The target is the Clp protease ClpB from Gammaproteobacteria.

Target sequence: MAGPVVDLDVSDLEPPEPLLRTLAALKQLPEGHYLRMIHRMKPHLLYEHLPDLGFLADTREGRDGRCEVYLWREGDAAAAQAASQASAGLPPWRE

Starting nanobody: QVQLVESGGGLVQPGRSLRLSCAASGYTLSNNFVAWYRQAPGKQRELVASIILKDSTIYADSVKGRFTISRDNGKNTVYLQMNSLKPEDTAVYYCNVVDKNYWGQGTQVTVSS

Co-folded model of the target and the binder:
């Protein structure tokens, strides 16, 4: 049975496609699930859209040096807990 | 079933304008993310423009300021207004419902002297 993660790797896409794909995935994100988005860099424009969509983010440095953004619906306690557990071993994204 | 039909392509001189239409049947476009992509011969398909939540828009840098995406929910249609066309805009243009990955058949745009 699949876990509560929806994976999205946009690291090979050129702007503005990573933003579009991420926003589309968030729109369809099931209750109790979080999105793990992999990108080459911190997706600064994404954060501007999150409040209007009702999402929260936790941005981490992945073990391979890529940016891992964990995203879940505000108020979705199960998704938030699962995202926190999945990200706990990773350092915050470097600036 | 779901159909997306692009129209409005053609052969035009540089500097002229075209308006592409993407009409949907079997699916309601309102509140969905709809995008225009294009593909020139020998190149990868690239995102041109998208209309997303609250009719906010996303554009590729190469078309920003020249192209405008819009939606008419009453006609279940999304448009791409293409002004100041350049030879490098020559491509097949595709309509895509991003949420569901539905694609149209494409419409050819050729910009040539």

All structures and outcomes here are computed predictions, and none has been tested by experiment.

Would L53→I + S56→R make the binder better?

Result: Probably, yes. The binder's S56 only grazes the target's H49, whereas arginine reaches the target's D52 and forms a salt bridge. Binder position 53 rests against the target's own L53 before and after, so the new charge pair is the likelier source of the gain. This candidate becomes the template, the design on which further edits are made.

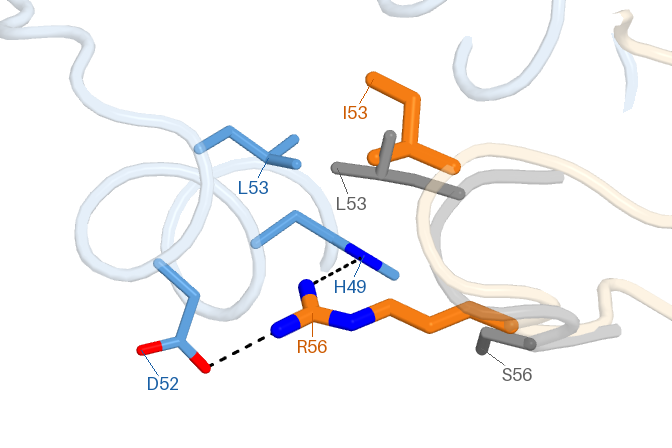
L53→I + S56→R, with old side chains in gray, new ones in orange and the target's H49, D52 and L53 in blue. Throughout, dashed lines are the polar contacts of just the one model drawn; only those that persist from model to model count as bonds in the text.

What is the predicted binding consequence of I52→N + R56→Y?

Result: Decline, and a steep one. The candidate has no reliable modelled pose, and the template stays. Tyrosine cannot replace R56's salt bridge to the target's D52, and asparagine puts a polar group where I52 lay near the target's hydrophobic L20 and L23. Either could be responsible.

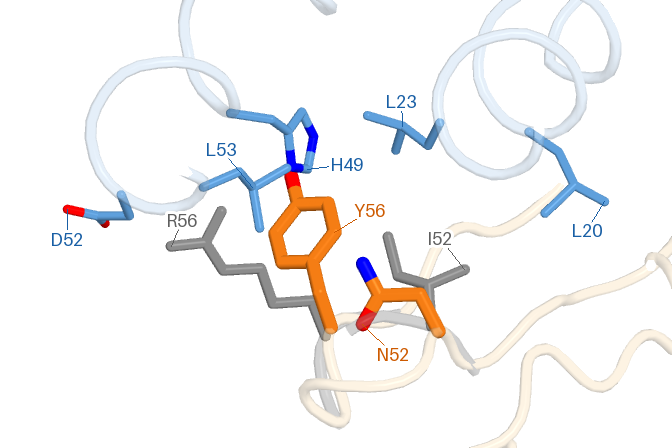
I52→N + R56→Y laid onto the template's pose, with target residues L20, L23, H49, D52 and L53.

Is the R56→W + D99→N candidate expected to keep, gain or lose binding?

Result: Likely to lose a great deal. It cannot be placed on the target with confidence. In the template, R56 pairs with the target's D52 and D99 with the target's K27. Both replacements are neutral, so giving up these salt bridges together is a plausible cause.

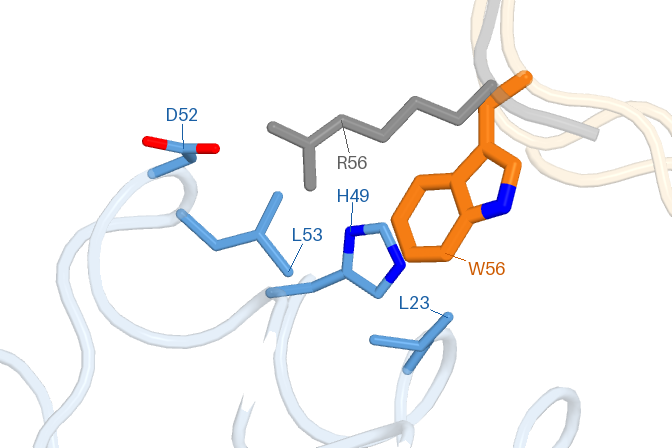
R56→W beside target residues L23, H49, D52 and L53.

In what direction, if any, would N32→E + D99→E move binding?

Result: Upward, by prediction. The binder's N32 hardly reaches the target's K27, but E32 forms a salt bridge with it. E99 keeps aspartate's bridge to that lysine and trades a backbone hydrogen bond with the target's Q28 for packing against K27 and Q28. Longer acidic side chains seem to suit this spot, though their separate shares are unknown. Both edits join the template.

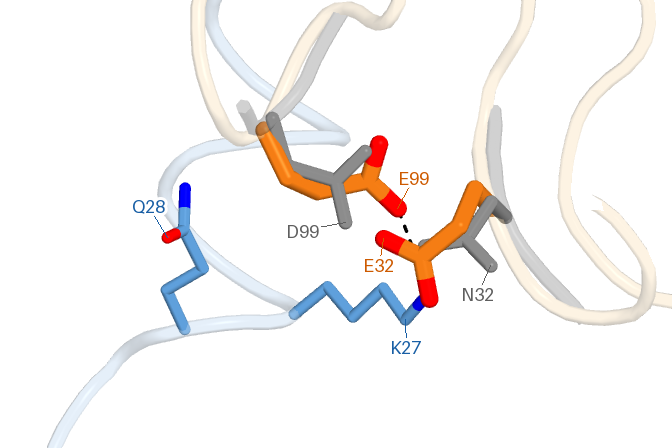
N32→E + D99→E with the target's K27 and Q28.

Verdict on I53→L + R56→P?

Result: Predicted to be severely detrimental. No convincing pose emerges. Leucine at binder position 53 was tolerated in the starting design, so suspicion falls on proline, which removes the charge paired with the target's D52 and may distort the CDR2 backbone.

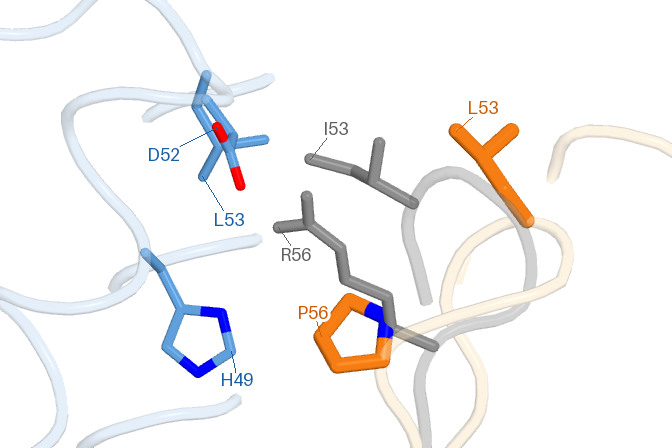
I53→L + R56→P laid onto the template's pose, near the target's H49, D52 and L53.

F33→I + E99→T would impair recognition of the target: true or false?

Result: True, recognition is predicted to suffer. Like phenylalanine, I33 lies against the target's L23, A24 and K27. T99 contacts the target's A24 and Q28 but has no salt bridge to K27, and the binder's E32 loses its bridge too. New hydrogen bonds, from the binder's Y37 to the target's R21 and from K54 to the backbone of the target's D52, apparently do not compensate.

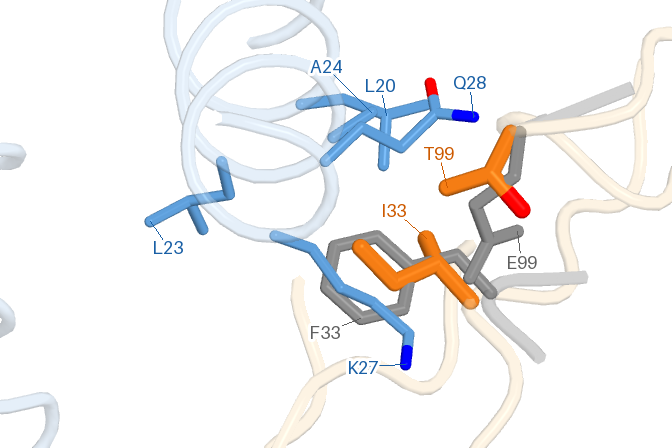
F33→I + E99→T among target residues L20, L23, A24, K27 and Q28.

Would F33→V + S50→T make the binder better?

Result: Probably not; it looks far worse. The candidate finds no dependable pose. Valine may be too short to cover the target's L23, A24 and K27 as F33 does, while threonine adds a methyl group where S50 already meets the target's L20. The two effects cannot be separated here.

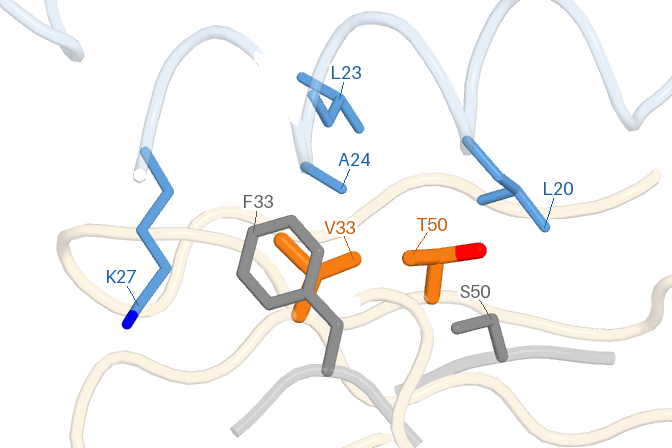
F33→V + S50→T with the target's L20, L23, A24 and K27.

What verdict describes the expected effect of S50→W + R56→K on binding?

Result: Decline, by a wide margin. No trustworthy complex is predicted. The binder's small S50 sits against the target's L20, where tryptophan probably has no room. Lysine keeps the positive charge that faces the target's D52, although its shorter reach may also matter.

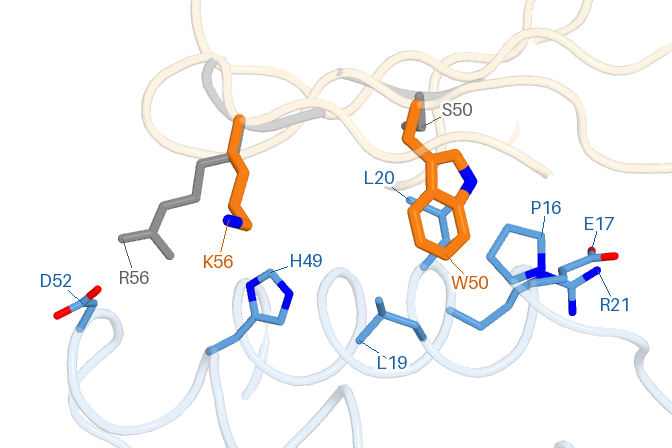
S50→W + R56→K laid onto the template's pose, with target residues including L20, H49 and D52.

Should E32→S + F33→I be expected to keep, gain or lose binding?

Result: Likely to lose binding. Serine only brushes the target's K27, where E32 made a salt bridge. I33 retains phenylalanine's partners, but the binder's I58 comes away from the target's L20, and added packing on the target's A24 and D52 does not rescue the candidate. Both candidates with I33 have fared worse, suggesting that its shape fits poorly.

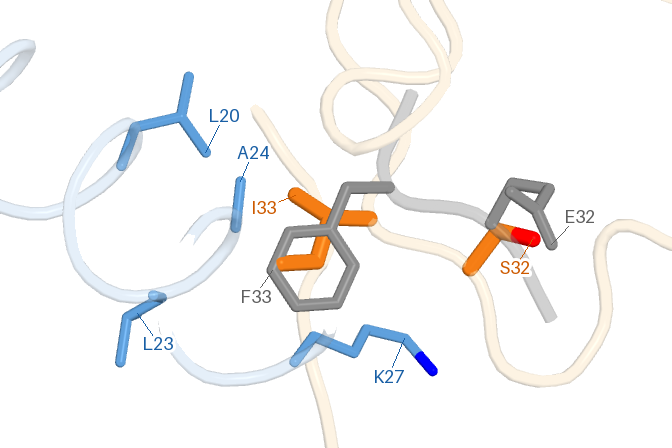
E32→S + F33→I beside the target's L20, L23, A24 and K27.

Which way, if at all, would F33→R + E99→D move binding?

Result: Sharply downward, in the prediction. The pose becomes uncertain. Aspartate at 99 served in earlier templates, which makes arginine the likelier culprit: it would bring a positive charge onto the target's hydrophobic L23 and A24, next to the equally positive K27.

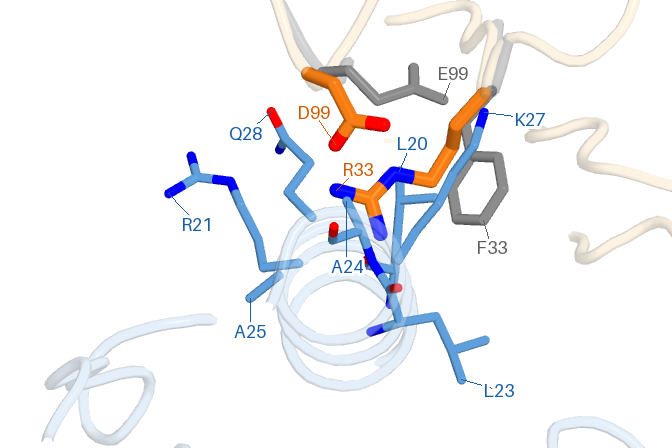
F33→R + E99→D laid onto the template's pose, with target residues including L23, A24, K27 and Q28.

What is the verdict on F33→V + I58→M?

Result: Strongly detrimental, as modelled. Again a candidate with V33 lacks a credible pose, consistent with too little side chain at that position. Flexible methionine might also fit less well than I58 against the target's P16, L19 and L20.

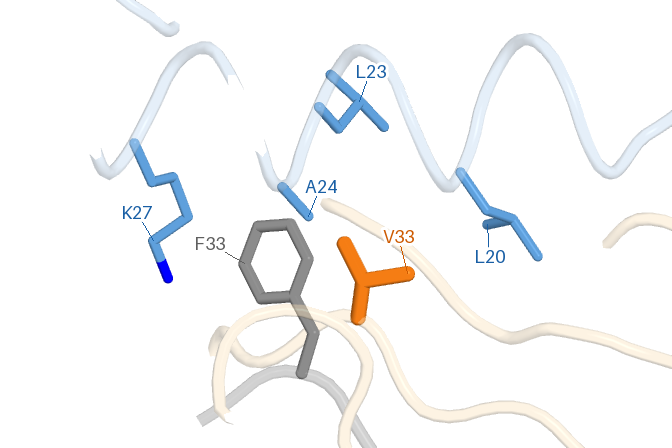
F33→V facing target residues L20, L23, A24 and K27.

Is it true or false that Y59→T + E99→Q would impair recognition?

Result: True, weaker recognition is expected. Binder position 59 only skims the target's P16 with either residue. Q99 still touches the target's Q28 but loses the packing and salt bridge with K27, and the binder's E32 loses its bridge as well. Since glutamine is close to glutamate in size, charge appears to matter at 99.

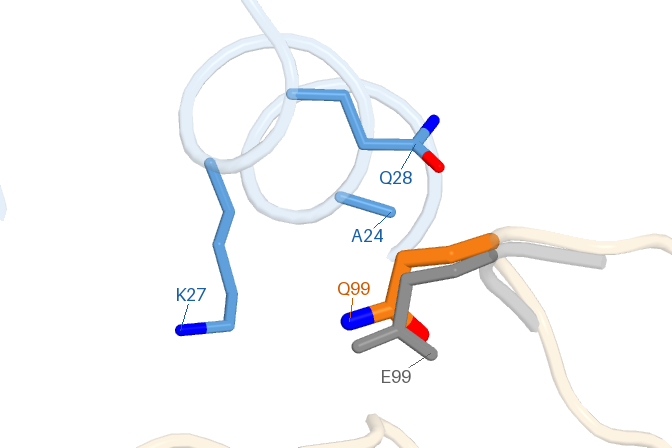
E99→Q with the target's A24, K27 and Q28.

Would E32→W + E99→L improve the binder?

Result: Probably not; it looks much worse. W32 settles against the target's Q28 and L99 against its R21, A24 and A25, while both salt bridges to the target's K27 vanish. Added hydrophobic contact seems a poor substitute for an acidic partner to that lysine.

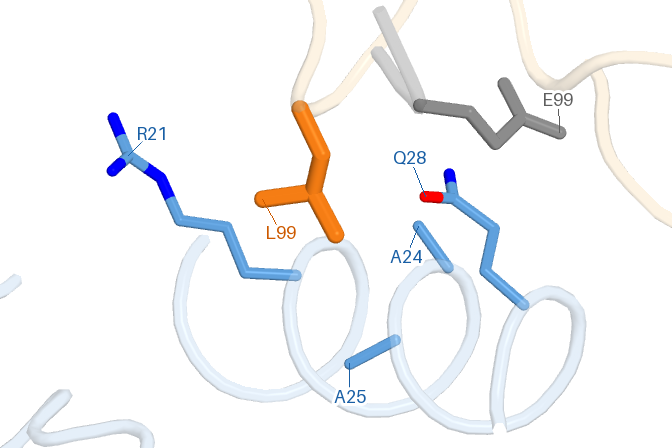
E99→L with the template laid onto the candidate's pose, near the target's R21, A24, A25 and Q28.

What is E32→N + F33→V predicted to do to binding?

Result: Decline, and heavily so. The binder has no well-defined position on the target. N32 was compatible with a pose in the starting design, so the evidence again points toward V33, although valine has never been tried alone.

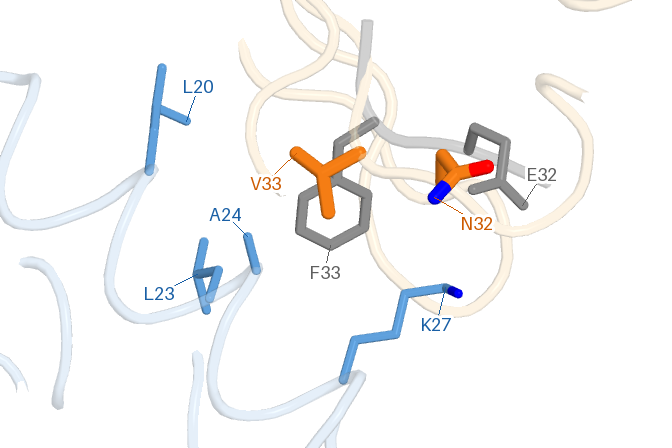
E32→N + F33→V alongside the target's L20, L23, A24 and K27.

Is N31→R + I58→V likely to keep, gain or lose binding?

Result: Likely to keep it at about the same level. Binder position 31 holds its backbone hydrogen bond to the target's K27 with either side chain. V58 still meets the target's P16 but not L19 or L20, and the binder's E32 loses its salt bridge. Meanwhile the binder's F33 gains the target's L20 and its K54 bridges to the target's D52, perhaps balancing the losses. The template is unchanged.

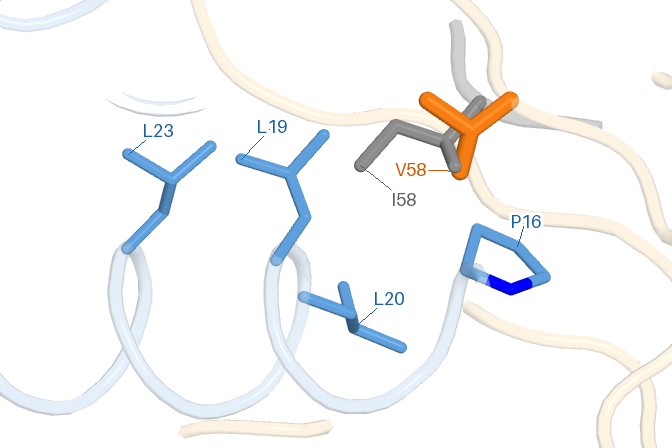
I58→V beside target residues P16, L19, L20 and L23.

In which direction, if any, would F33→H + Y59→F shift binding?

Result: Downward, as computed. H33 keeps the target's L23 and K27 but loses A24, while binder position 59 remains at the fringe near the target's P16. The smaller, more polar histidine ring probably suits this hydrophobic patch less well.

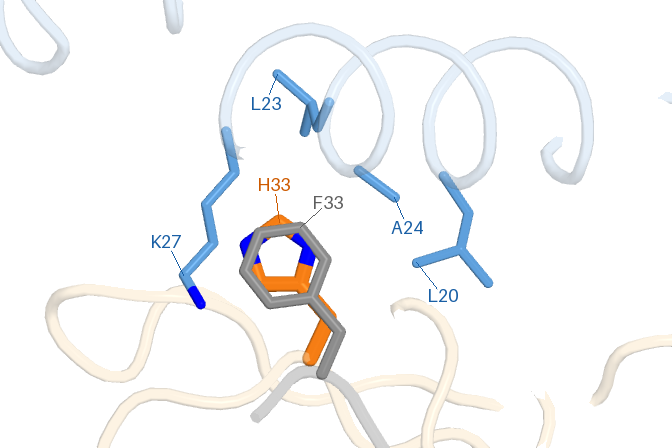
F33→H with the target's L20, L23, A24 and K27.

Verdict on E32→R + A35→T?

Result: Expected to be very detrimental. R32 puts a positive charge close to the target's K27 in place of a salt bridge. The binder's E99 also loses its packing against the target's K27 and Q28, and I58 parts from the target's L20. Binder position 35 scarcely contacts L20 either way, so repulsion is the more evident explanation.

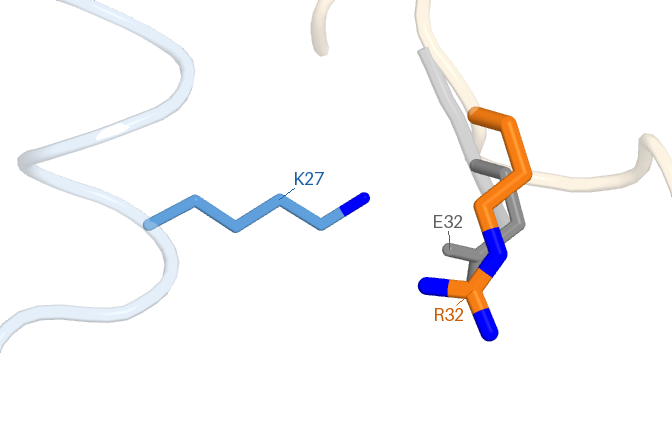
E32→R next to the target's K27.

F33→L + I58→L would impair recognition of the target: true or false?

Result: False; recognition is predicted to improve. L33 keeps the target's L23, A24 and K27 and adds L20, while L58 preserves contact with the target's P16, L19 and L20. The binder's I52, K54 and V98 gain packing against the target's L23, D52 and A24, respectively, though E32 loses its salt bridge. Leucine branches farther from the backbone than isoleucine or valine and may nestle better against the helix, but neither edit can be credited alone. Both enter the template.

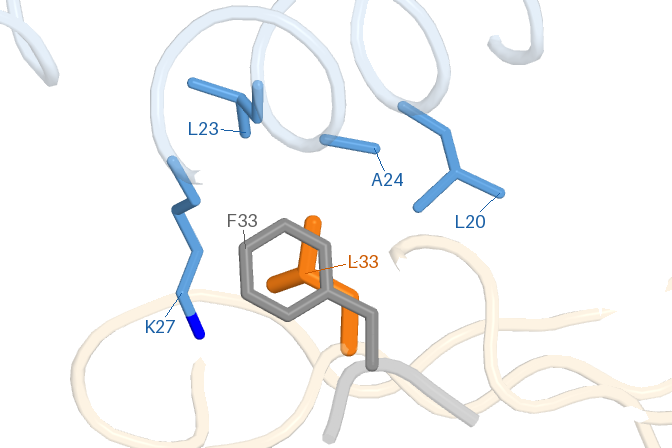
F33→L among target residues L20, L23, A24 and K27.

The best design overall carries N32→E + F33→L + L53→I + S56→R + I58→L + D99→E. It is predicted to be far better than the starting nanobody, and its interface is modelled with confidence.

Final nanobody: QVQLVESGGGLVQPGRSLRLSCAASGYTLSNELVAWYRQAPGKQRELVASIIIKDRTLYADSVKGRFTISRDNGKNTVYLQMNSLKPEDTAVYYCNVVEKNYWGQGTQVTVSS

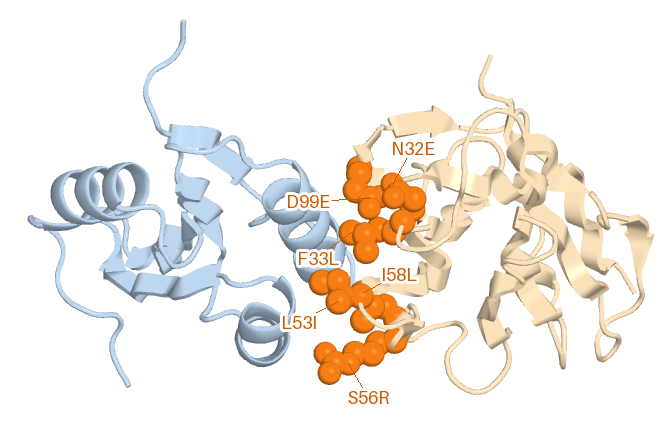
The whole final complex, with the target in pale blue, the binder in pale orange and side chains that differ from the start as orange spheres.

What does this target want from a binder?

The predictions favor a hydrophobic center flanked by complementary charges, with the caution that every edit was tried as part of a pair. In the center, the binder's L33 and L58, helped by L47, I52, I53 and V98, cover the target's P16, L19, L20, L23 and A24. A small S50 fits beside them, and the binder's Y37 hydrogen bonds to the target's E17.

On one flank, the target's K27 is best served by an acidic residue at binder position 99, while the additional bridge from position 32 appears dispensable. On the other, the binder's K54 and R56 pair with the target's D52, and R56 also hydrogen bonds to the target's H49.

The predictions disfavor valine, isoleucine, histidine or arginine at binder position 33, a neutral residue at 99, a positive charge at 32, added bulk at 50 and the replacement of R56.